The starting design is a nanobody modelled against a RelE/StbE family addiction module toxin from Pseudomonadota.

Target sequence: MTPVWTPRALEDIAEVISYLAAENLQAADDLLARSLDLVEGTLVSQPNVGRPGRVEGTREAVVSPSYILVYRVTAHQIEILAFRHTSRLWPDQF

Starting nanobody: DVQLVESGGGLVQPGGSLRLSCAASESISGWVFMAWYRQGPGEQRELVAVIHSSGKTAYADSVKGRFTISRDNAKNMVYLLMSNLRPEDTAVYYCNRGPGGPWGQGTQVTVSS

Here is the predicted structure of the unmutated complex.
């Protein structure tokens, strides 16, 4: 299983990390590290560990109490679709 | 006022390789995040690779397996090794520590057959 990031997901995480770093550098550091470990480690070995997502065809994995990673499992890839705060409104599709 | 200067671009044939460099004007050892962006003709700037201060990385699907981002904190350098280049990789490449900072001139990569 090969994890890949959509441009949306990369922009999401970059924006979140930049925002957090302005307030709490350690929190930003920890969140980015956790996110990358989740994608390259946990999801590669256990692609279905996340819950069924709010958007059809997606799954959601918890990165921290405040942030989740939205992804999709295909035959050969784990597509990282979005990185979102848990309280945000969700689109109908990714 | 941090300055980031990109270099290493050029003209290359499809299937070729280039190594881009990004020099920082101050220590990058405490920087959580460094990234490479690119902007093709008439396109918006897009993020293609990120690197965490620990060395962990993420890549856009269009470049995964072909590009490698790295950082050398001792030299205050960030690199992008690009291999198996395609015409669609033609763009000006920029490094930055976040989406809100000022942008440098970038370095032009042209992949032409």
């Amino acid at each position: 299983m090969t994890p890949v990031w959509t441009p949306r997901a990369l922009e999401d995480i970059a924006e979140v990390i930049s925002y957090l770093a302005a307030e709490n550098l350690q929190a930003a550091d920890d969140l980015l590290a956790r996110s990358l470990d989740l994608v390259e480690g946990t999801l590669v070995s256990q692609p279905n560990v996340g819950r069924p997502g709010r958007v059809e065809g997606t799954r959601e994995a918890v990165v921290s109490p405040s942030y989740i990673l939205v992804y999709r499992v295909t035959a050969h890839q784990i597509e990282i679709l979005a990185f979102r705060h848990t309280s945000r409104l969700w689109p109908d599709q990714f | 006022d941090v300055q980031l200067v990109e270099s290493g671009g050029g003209l290359v044939q499809p299937g070729g390789s280039l190594r881009l460099s990004c020099a920082a004007s101050e220590s990058i050892s405490g920087w959580v995040f460094m990234a490479w962006y690119r902007q093709g003709p008439g396109e918006q700037r897009e993020l293609v690779a990120v690197i965490h201060s620990s060395g962990k990385t993420a890549y856009a699907d269009s470049v995964k397996g072909r590009f490698t981002i790295s950082r050398d904190n001792a030299k205050n350098m960030v690199y992008l090794l690009m291999s198996n280049l395609r015409p669609e990789d033609t763009a000006v490449y920029y490094c930055n520590r976040g989406p809100g900072g000022p942008w440098g001139q970038g370095t032009q990569v042209t992949v032409s057959s």

Every structure and outcome here is a model's prediction, and none comes from an experiment. Numbering runs sequentially along each chain, without an antibody scheme.

The nanobody sits across two target helices and the strand preceding them. Its CDR1 covers a hydrophobic patch, with Phe33 on target Ala14, Ile17 and Leu32, while CDR3 rests on target Glu15. CDR2 reaches target Asp29 and Asp37 and makes a backbone hydrogen bond with Trp5. In the framework, Leu47 meets target Leu10, Asp61 bonds to the target's Trp5 backbone, and Lys64 forms a salt bridge with target Glu40.

All mutations are in the binder. Each design is built from, and compared with, the best so far, called the parent.

## Design 1: F33M and G101D

Binder Phe33 lies on the hydrophobic patch, while Gly101 in CDR3 has no steady contact. When F33M and G101D enter the parent, predicted binding is greatly weakened. The model cannot place the binder reliably. Losing the ring or constraining CDR3 could be responsible.

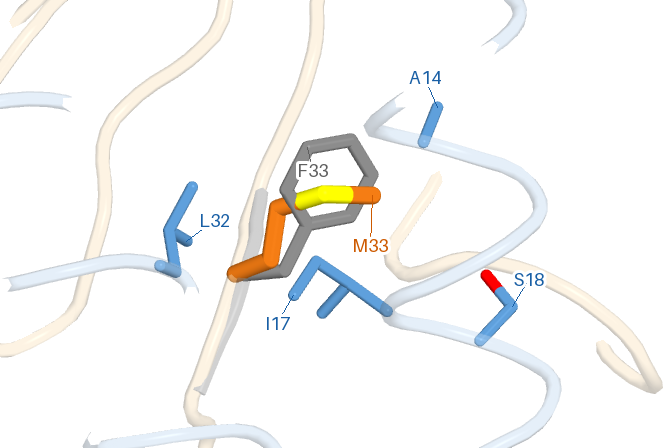
F33M on the parent's pose near target Ala14, Ile17 and Leu32, with the old side chain gray, the new one orange and target residues blue. Dashes in these pictures mark polar contacts in a single prediction; only those that persist from model to model count as bonds in the text.

## Design 2: S29A and F33M

The same Phe33 mutation now accompanies one at binder Ser29, a CDR1 residue without a steady partner. According to the prediction, the pair makes the binder worse at holding the target. Ala29 makes no lasting contact either, and Met33 keeps the ring's partners, so the contacts do not explain the decline.

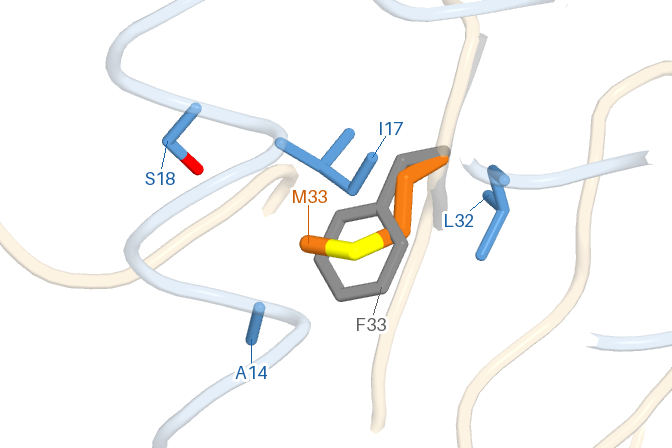
F33M beside target Ala14, Ile17, Ser18 and Leu32.

## Design 3: F33V and G98N

F33V shortens the side chain on the patch, and G98N alters a CDR3 glycine that grazes target Ser18. Given these mutations, the model expects sharply diminished binding. No dependable pose emerges. Valine may be too short for the patch, or asparagine may crowd the loop.

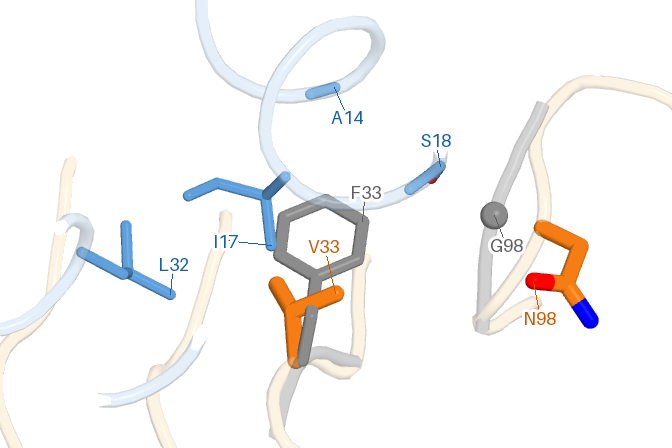
F33V and G98N on the parent's pose, with target Ala14, Ile17, Ser18 and Leu32.

## Design 4: V32F and H52N

Binder Val32 rests on target Leu25 and Asp29. His52 in CDR2 hydrogen-bonds to target Asp29, including its backbone, and lies against Leu32 and Ala33. After V32F and H52N, predicted binding deteriorates severely. The placement becomes uncertain. Phenylalanine may be too bulky, and asparagine may not reproduce histidine's combination of bonding and packing.

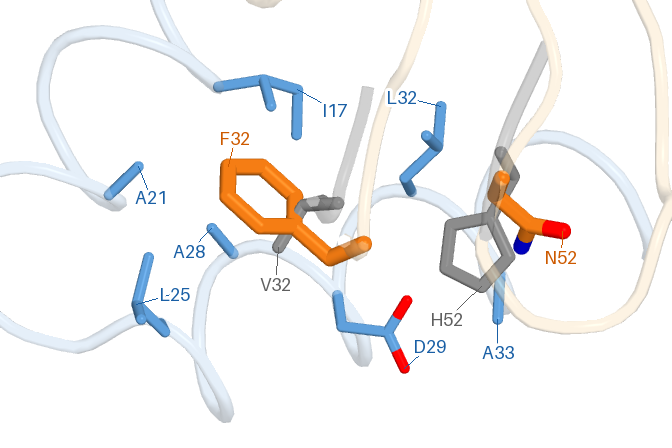
V32F and H52N among target Ile17, Leu25, Asp29, Leu32 and Ala33.

## Design 5: S53K and Y59V

In CDR2, Ser53 hydrogen-bonds to target Asp29, and Tyr59 pairs backbone to backbone with target Trp5. Evaluated together, S53K and Y59V badly hurt predicted binding. The model settles on no pose. Lysine complements the aspartate's charge but may be too long to replace serine; valine's share is unknown.

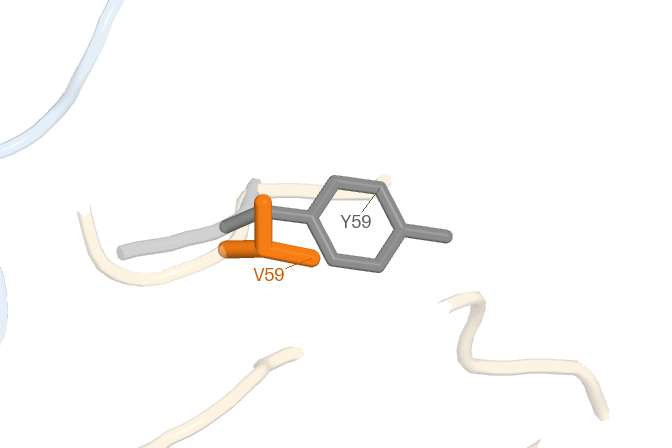
Y59V, with no target residue near enough to draw.

## Design 6: G98S and P99F

Binder Gly98 brushes target Ser18, and Pro99 leans on target Glu15. G98S with P99F is predicted to render the binder far less potent than the parent. No convincing complex forms in the model. Glycine and proline have unusual backbone preferences, so replacing both may reshape CDR3.

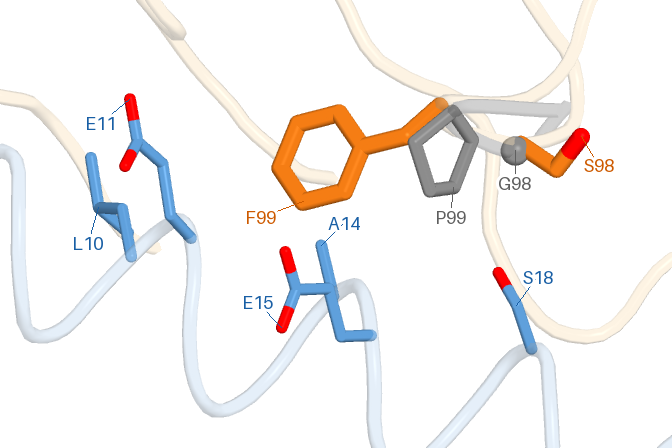
G98S and P99F on the parent's pose, near target Glu11, Ala14, Glu15 and Ser18.

## Design 7: F33M and G100D

Binder Phe33, on target Ala14, Ile17 and Leu32, again becomes methionine, while Gly100 in CDR3, which has no steady contact, becomes aspartate. When both are introduced, predicted binding is greatly improved, and this design becomes the parent.

Met33 covers the same patch, and Asp100 gains a hydrogen bond to target Ser18. A carboxylate suits that hydroxyl and may anchor the loop. F33M also appears in two weaker designs, which points toward G100D or the combination, though neither mutation is tested alone.

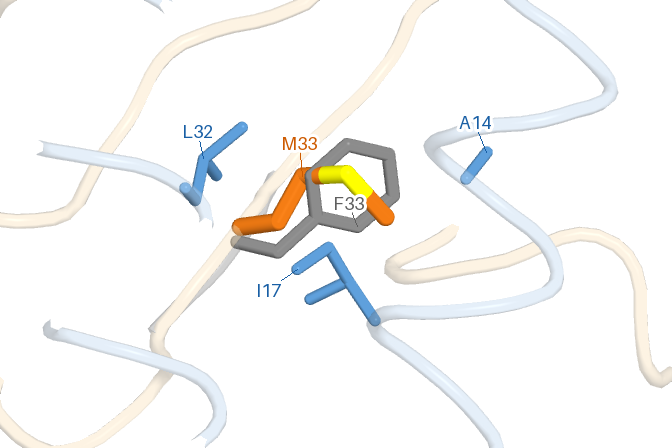
F33M against target Ala14, Ile17 and Leu32.

## Design 8: G98R and D100G

G98R puts arginine where the binder skims target Ser18, and D100G removes the side chain bonded to that serine. The prediction makes this binder much worse at holding the target. Its position is unresolved. Losing the bond and crowding position 98 are both plausible causes.

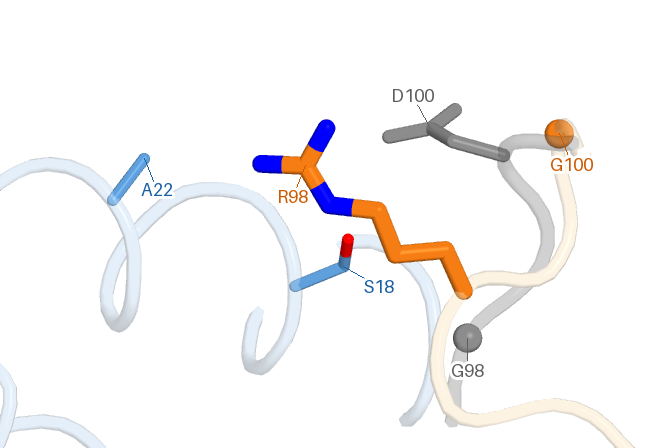
G98R and D100G on the parent's pose, near target Ser18 and Ala22.

## Design 9: K56E and T57Y

In CDR2, Lys56 lies along target Leu36 and forms a salt bridge with Asp37, while Thr57 only grazes target Leu36 and Glu40. Given K56E and T57Y, the model expects heavily diminished binding. It finds no trustworthy pose. Glutamate would probably repel target Asp37, and tyrosine may add unwanted bulk.

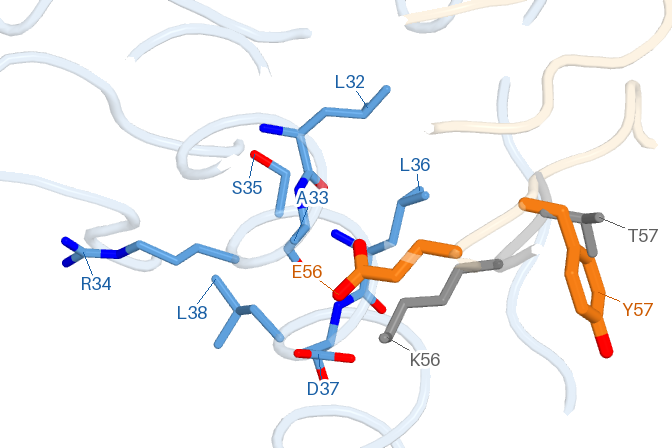
K56E and T57Y on the parent's pose, beside target residues Leu32 through Leu38.

## Design 10: H52V and T57I

Binder His52 bonds to target Asp29, and Thr57 lightly touches target Leu36 and Glu40. After H52V and T57I, computed binding deteriorates drastically. No clear docking position remains. Valine cannot supply histidine's side-chain hydrogen bonding, a likely cost, although isoleucine may contribute.

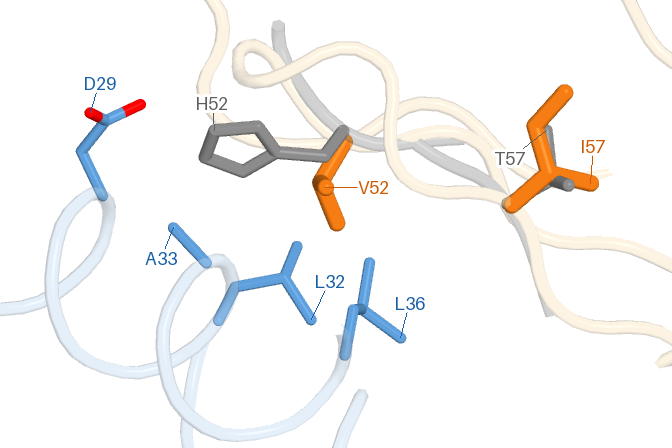
H52V and T57I on the parent's pose, with target Asp29, Leu32, Ala33 and Leu36.

## Design 11: H52R and P99T

H52R lengthens the binder side chain at target Asp29, and P99T replaces a proline that in this parent rests on target Ala14 and Glu15. On evaluation, the pair seriously hurts predicted binding. The pose is again uncertain. Arginine can bond to aspartate, but perhaps not from a space that fits histidine, and threonine may loosen CDR3.

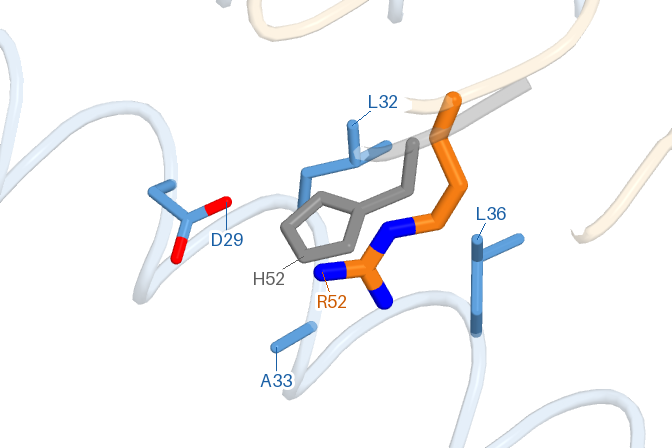
H52R beside target Asp29, Leu32, Ala33 and Leu36.

## Design 12: G98R and D100I

Binder Gly98 skims target Ser18, and Asp100 bonds to it. G98R with D100I is expected to leave the binder far less potent. The modelled pose shifts, placing Arg98 on target Leu32 and Ile100 on target Trp5 and Leu10. These contacts belong to a different arrangement and apparently do not compensate for the original one.

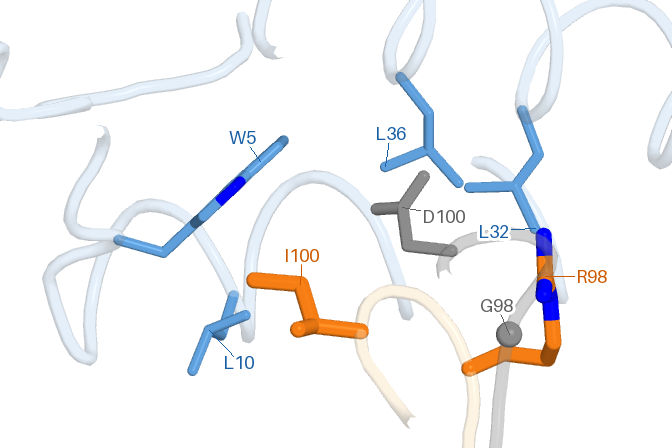
G98R and D100I with the old binder laid onto the new pose, near target Trp5, Leu10, Leu32 and Leu36.

## Design 13: S54G and Y59I

In CDR2, Ser54 has no steady partner, and Tyr59 holds target Trp5 through its backbone. When S54G and Y59I are introduced, predicted binding improves, and this design becomes the parent.

Gly54 makes no lasting contact, and Ile59 keeps the backbone bond. Elsewhere, binder His52 gains packing on target Asp29 and binder Asp61 on target Trp5, while binder Val32 loses touch with target Leu32. Glycine may ease the CDR2 turn, or isoleucine, which favors extended backbones, may help the segment settle against the target strand.

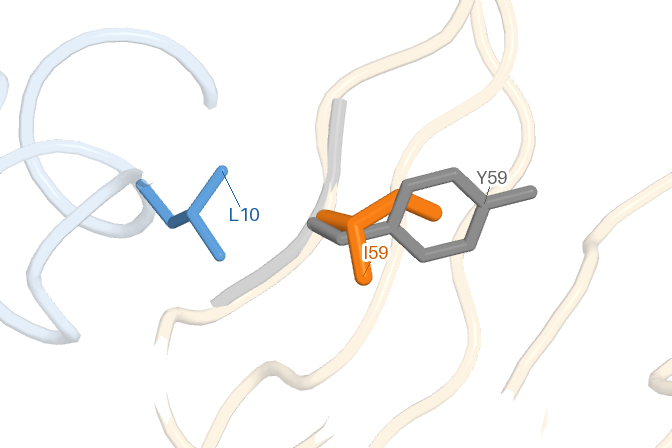
Y59I near target Leu10.

## Design 14: K56R and G98F

K56R retains the positive charge that meets target Asp37 beside Leu36, and G98F adds a ring where the binder brushes target Ser18. According to the prediction, the binder becomes far worse at holding the target. No reliable pose is found. Since every design replacing Gly98 fares poorly, phenylalanine is suspect, but arginine is not cleared.

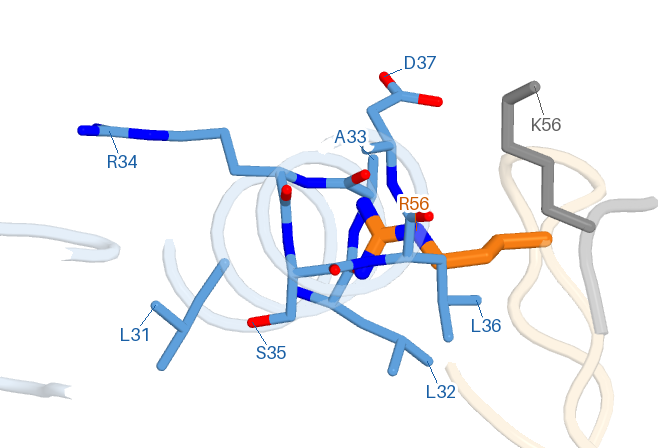
K56R on the parent's pose, beside target residues Leu31 through Asp37.

## Design 15: T57H and A58E

Binder Thr57 skirts target Leu36 and Glu40, and Ala58 sits against target Trp5. Given T57H and A58E, the model expects greatly diminished binding. It cannot position the binder with confidence. Glutamate may force charge into a snug hydrophobic contact, and histidine may crowd its neighbors.

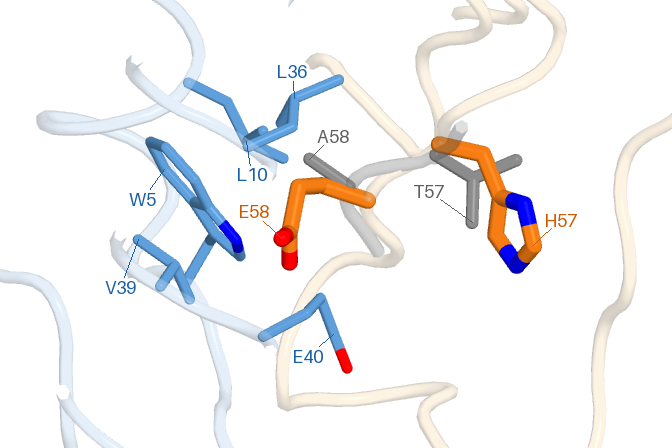
T57H and A58E on the parent's pose, with target Trp5, Leu10, Leu36 and Glu40.

## Design 16: I59Y and P99T

I59Y restores tyrosine at the backbone link to target Trp5, and P99T replaces the proline on target Ala14 and Glu15. With both, predicted binding deteriorates sharply.

The backbone bond survives, but Thr99 only grazes target Ser18. Binder Asp61 loses its packing on target Trp5, and binder Val32 regains target Leu32, reversing two shifts seen in design 13. Tyr59 served in earlier parents, so the lost CDR3 packing probably adds to any cost of the reversion.

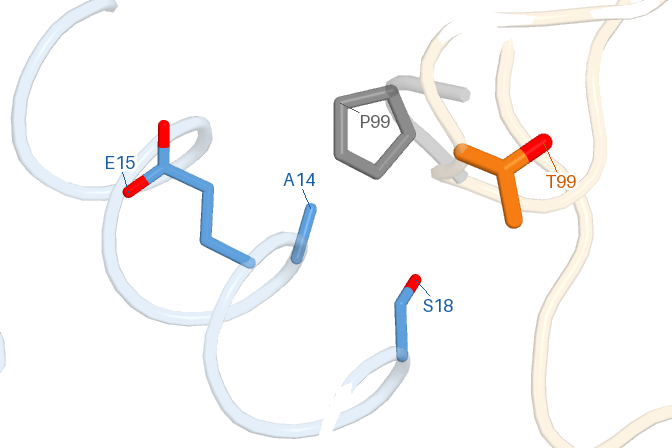
P99T near target Ala14, Glu15 and Ser18.

## Design 17: G30W and P99Y

Gly30 in CDR1 makes glancing contact with target Leu25, and Pro99 rests on target Ala14 and Glu15. Evaluated together, G30W and P99Y neither help nor hurt predicted binding appreciably, and the parent stays.

Trp30 still only grazes target Leu25. Tyr99 keeps proline's partners and adds target Glu11. Proline is thus replaceable in this setting, perhaps because the aromatic ring preserves its packing.

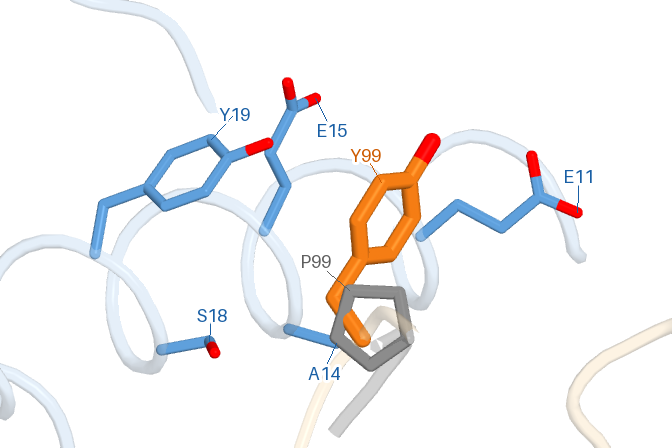
P99Y beside target Glu11, Ala14, Glu15, Ser18 and Tyr19.

## The best design

Design 13 is the best overall, carrying F33M, S54G, Y59I and G100D. Its interface is confidently modelled, and its predicted binding is far better than the starting design's.

Final sequence: DVQLVESGGGLVQPGGSLRLSCAASESISGWVMMAWYRQGPGEQRELVAVIHSGGKTAIADSVKGRFTISRDNAKNMVYLLMSNLRPEDTAVYYCNRGPDGPWGQGTQVTVSS

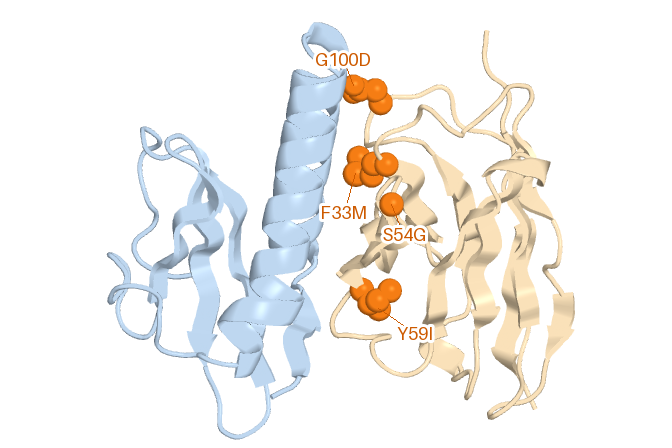
The final complex, with the target pale blue, the binder pale orange and side chains that differ from the start as orange spheres.

## What this target wants

The predictions favor hydrophobic cover across the target helices, with binder Val32 on target Ile17, Leu25 and Ala28, and Met33 on target Ala14, Ile17 and Leu32. They favor compact hydrogen-bonding side chains, His52 and Ser53, at target Asp29, and positive charges, Lys56 and Lys64, opposite target Asp37 and Glu40. Around the target's Trp5 strand, the best design uses a small Ala58 and backbone bonds from Ile59 and Asp61, with Leu47 on target Leu10 nearby. Gly54 accompanies Ile59 in the CDR2 gain.

In CDR3, the predictions favor glycine at 98, a residue at 99 that packs on target Ala14 and Glu15, and aspartate at 100. That aspartate's bond to target Ser18 is not among the final model's main contacts, so its role is less certain.

They disfavor replacing binder His52 or Gly98, enlarging Thr57, putting threonine at 99, or adding acids at 56 or 58. Every design changes two positions, so each of these preferences is inferred from paired mutations.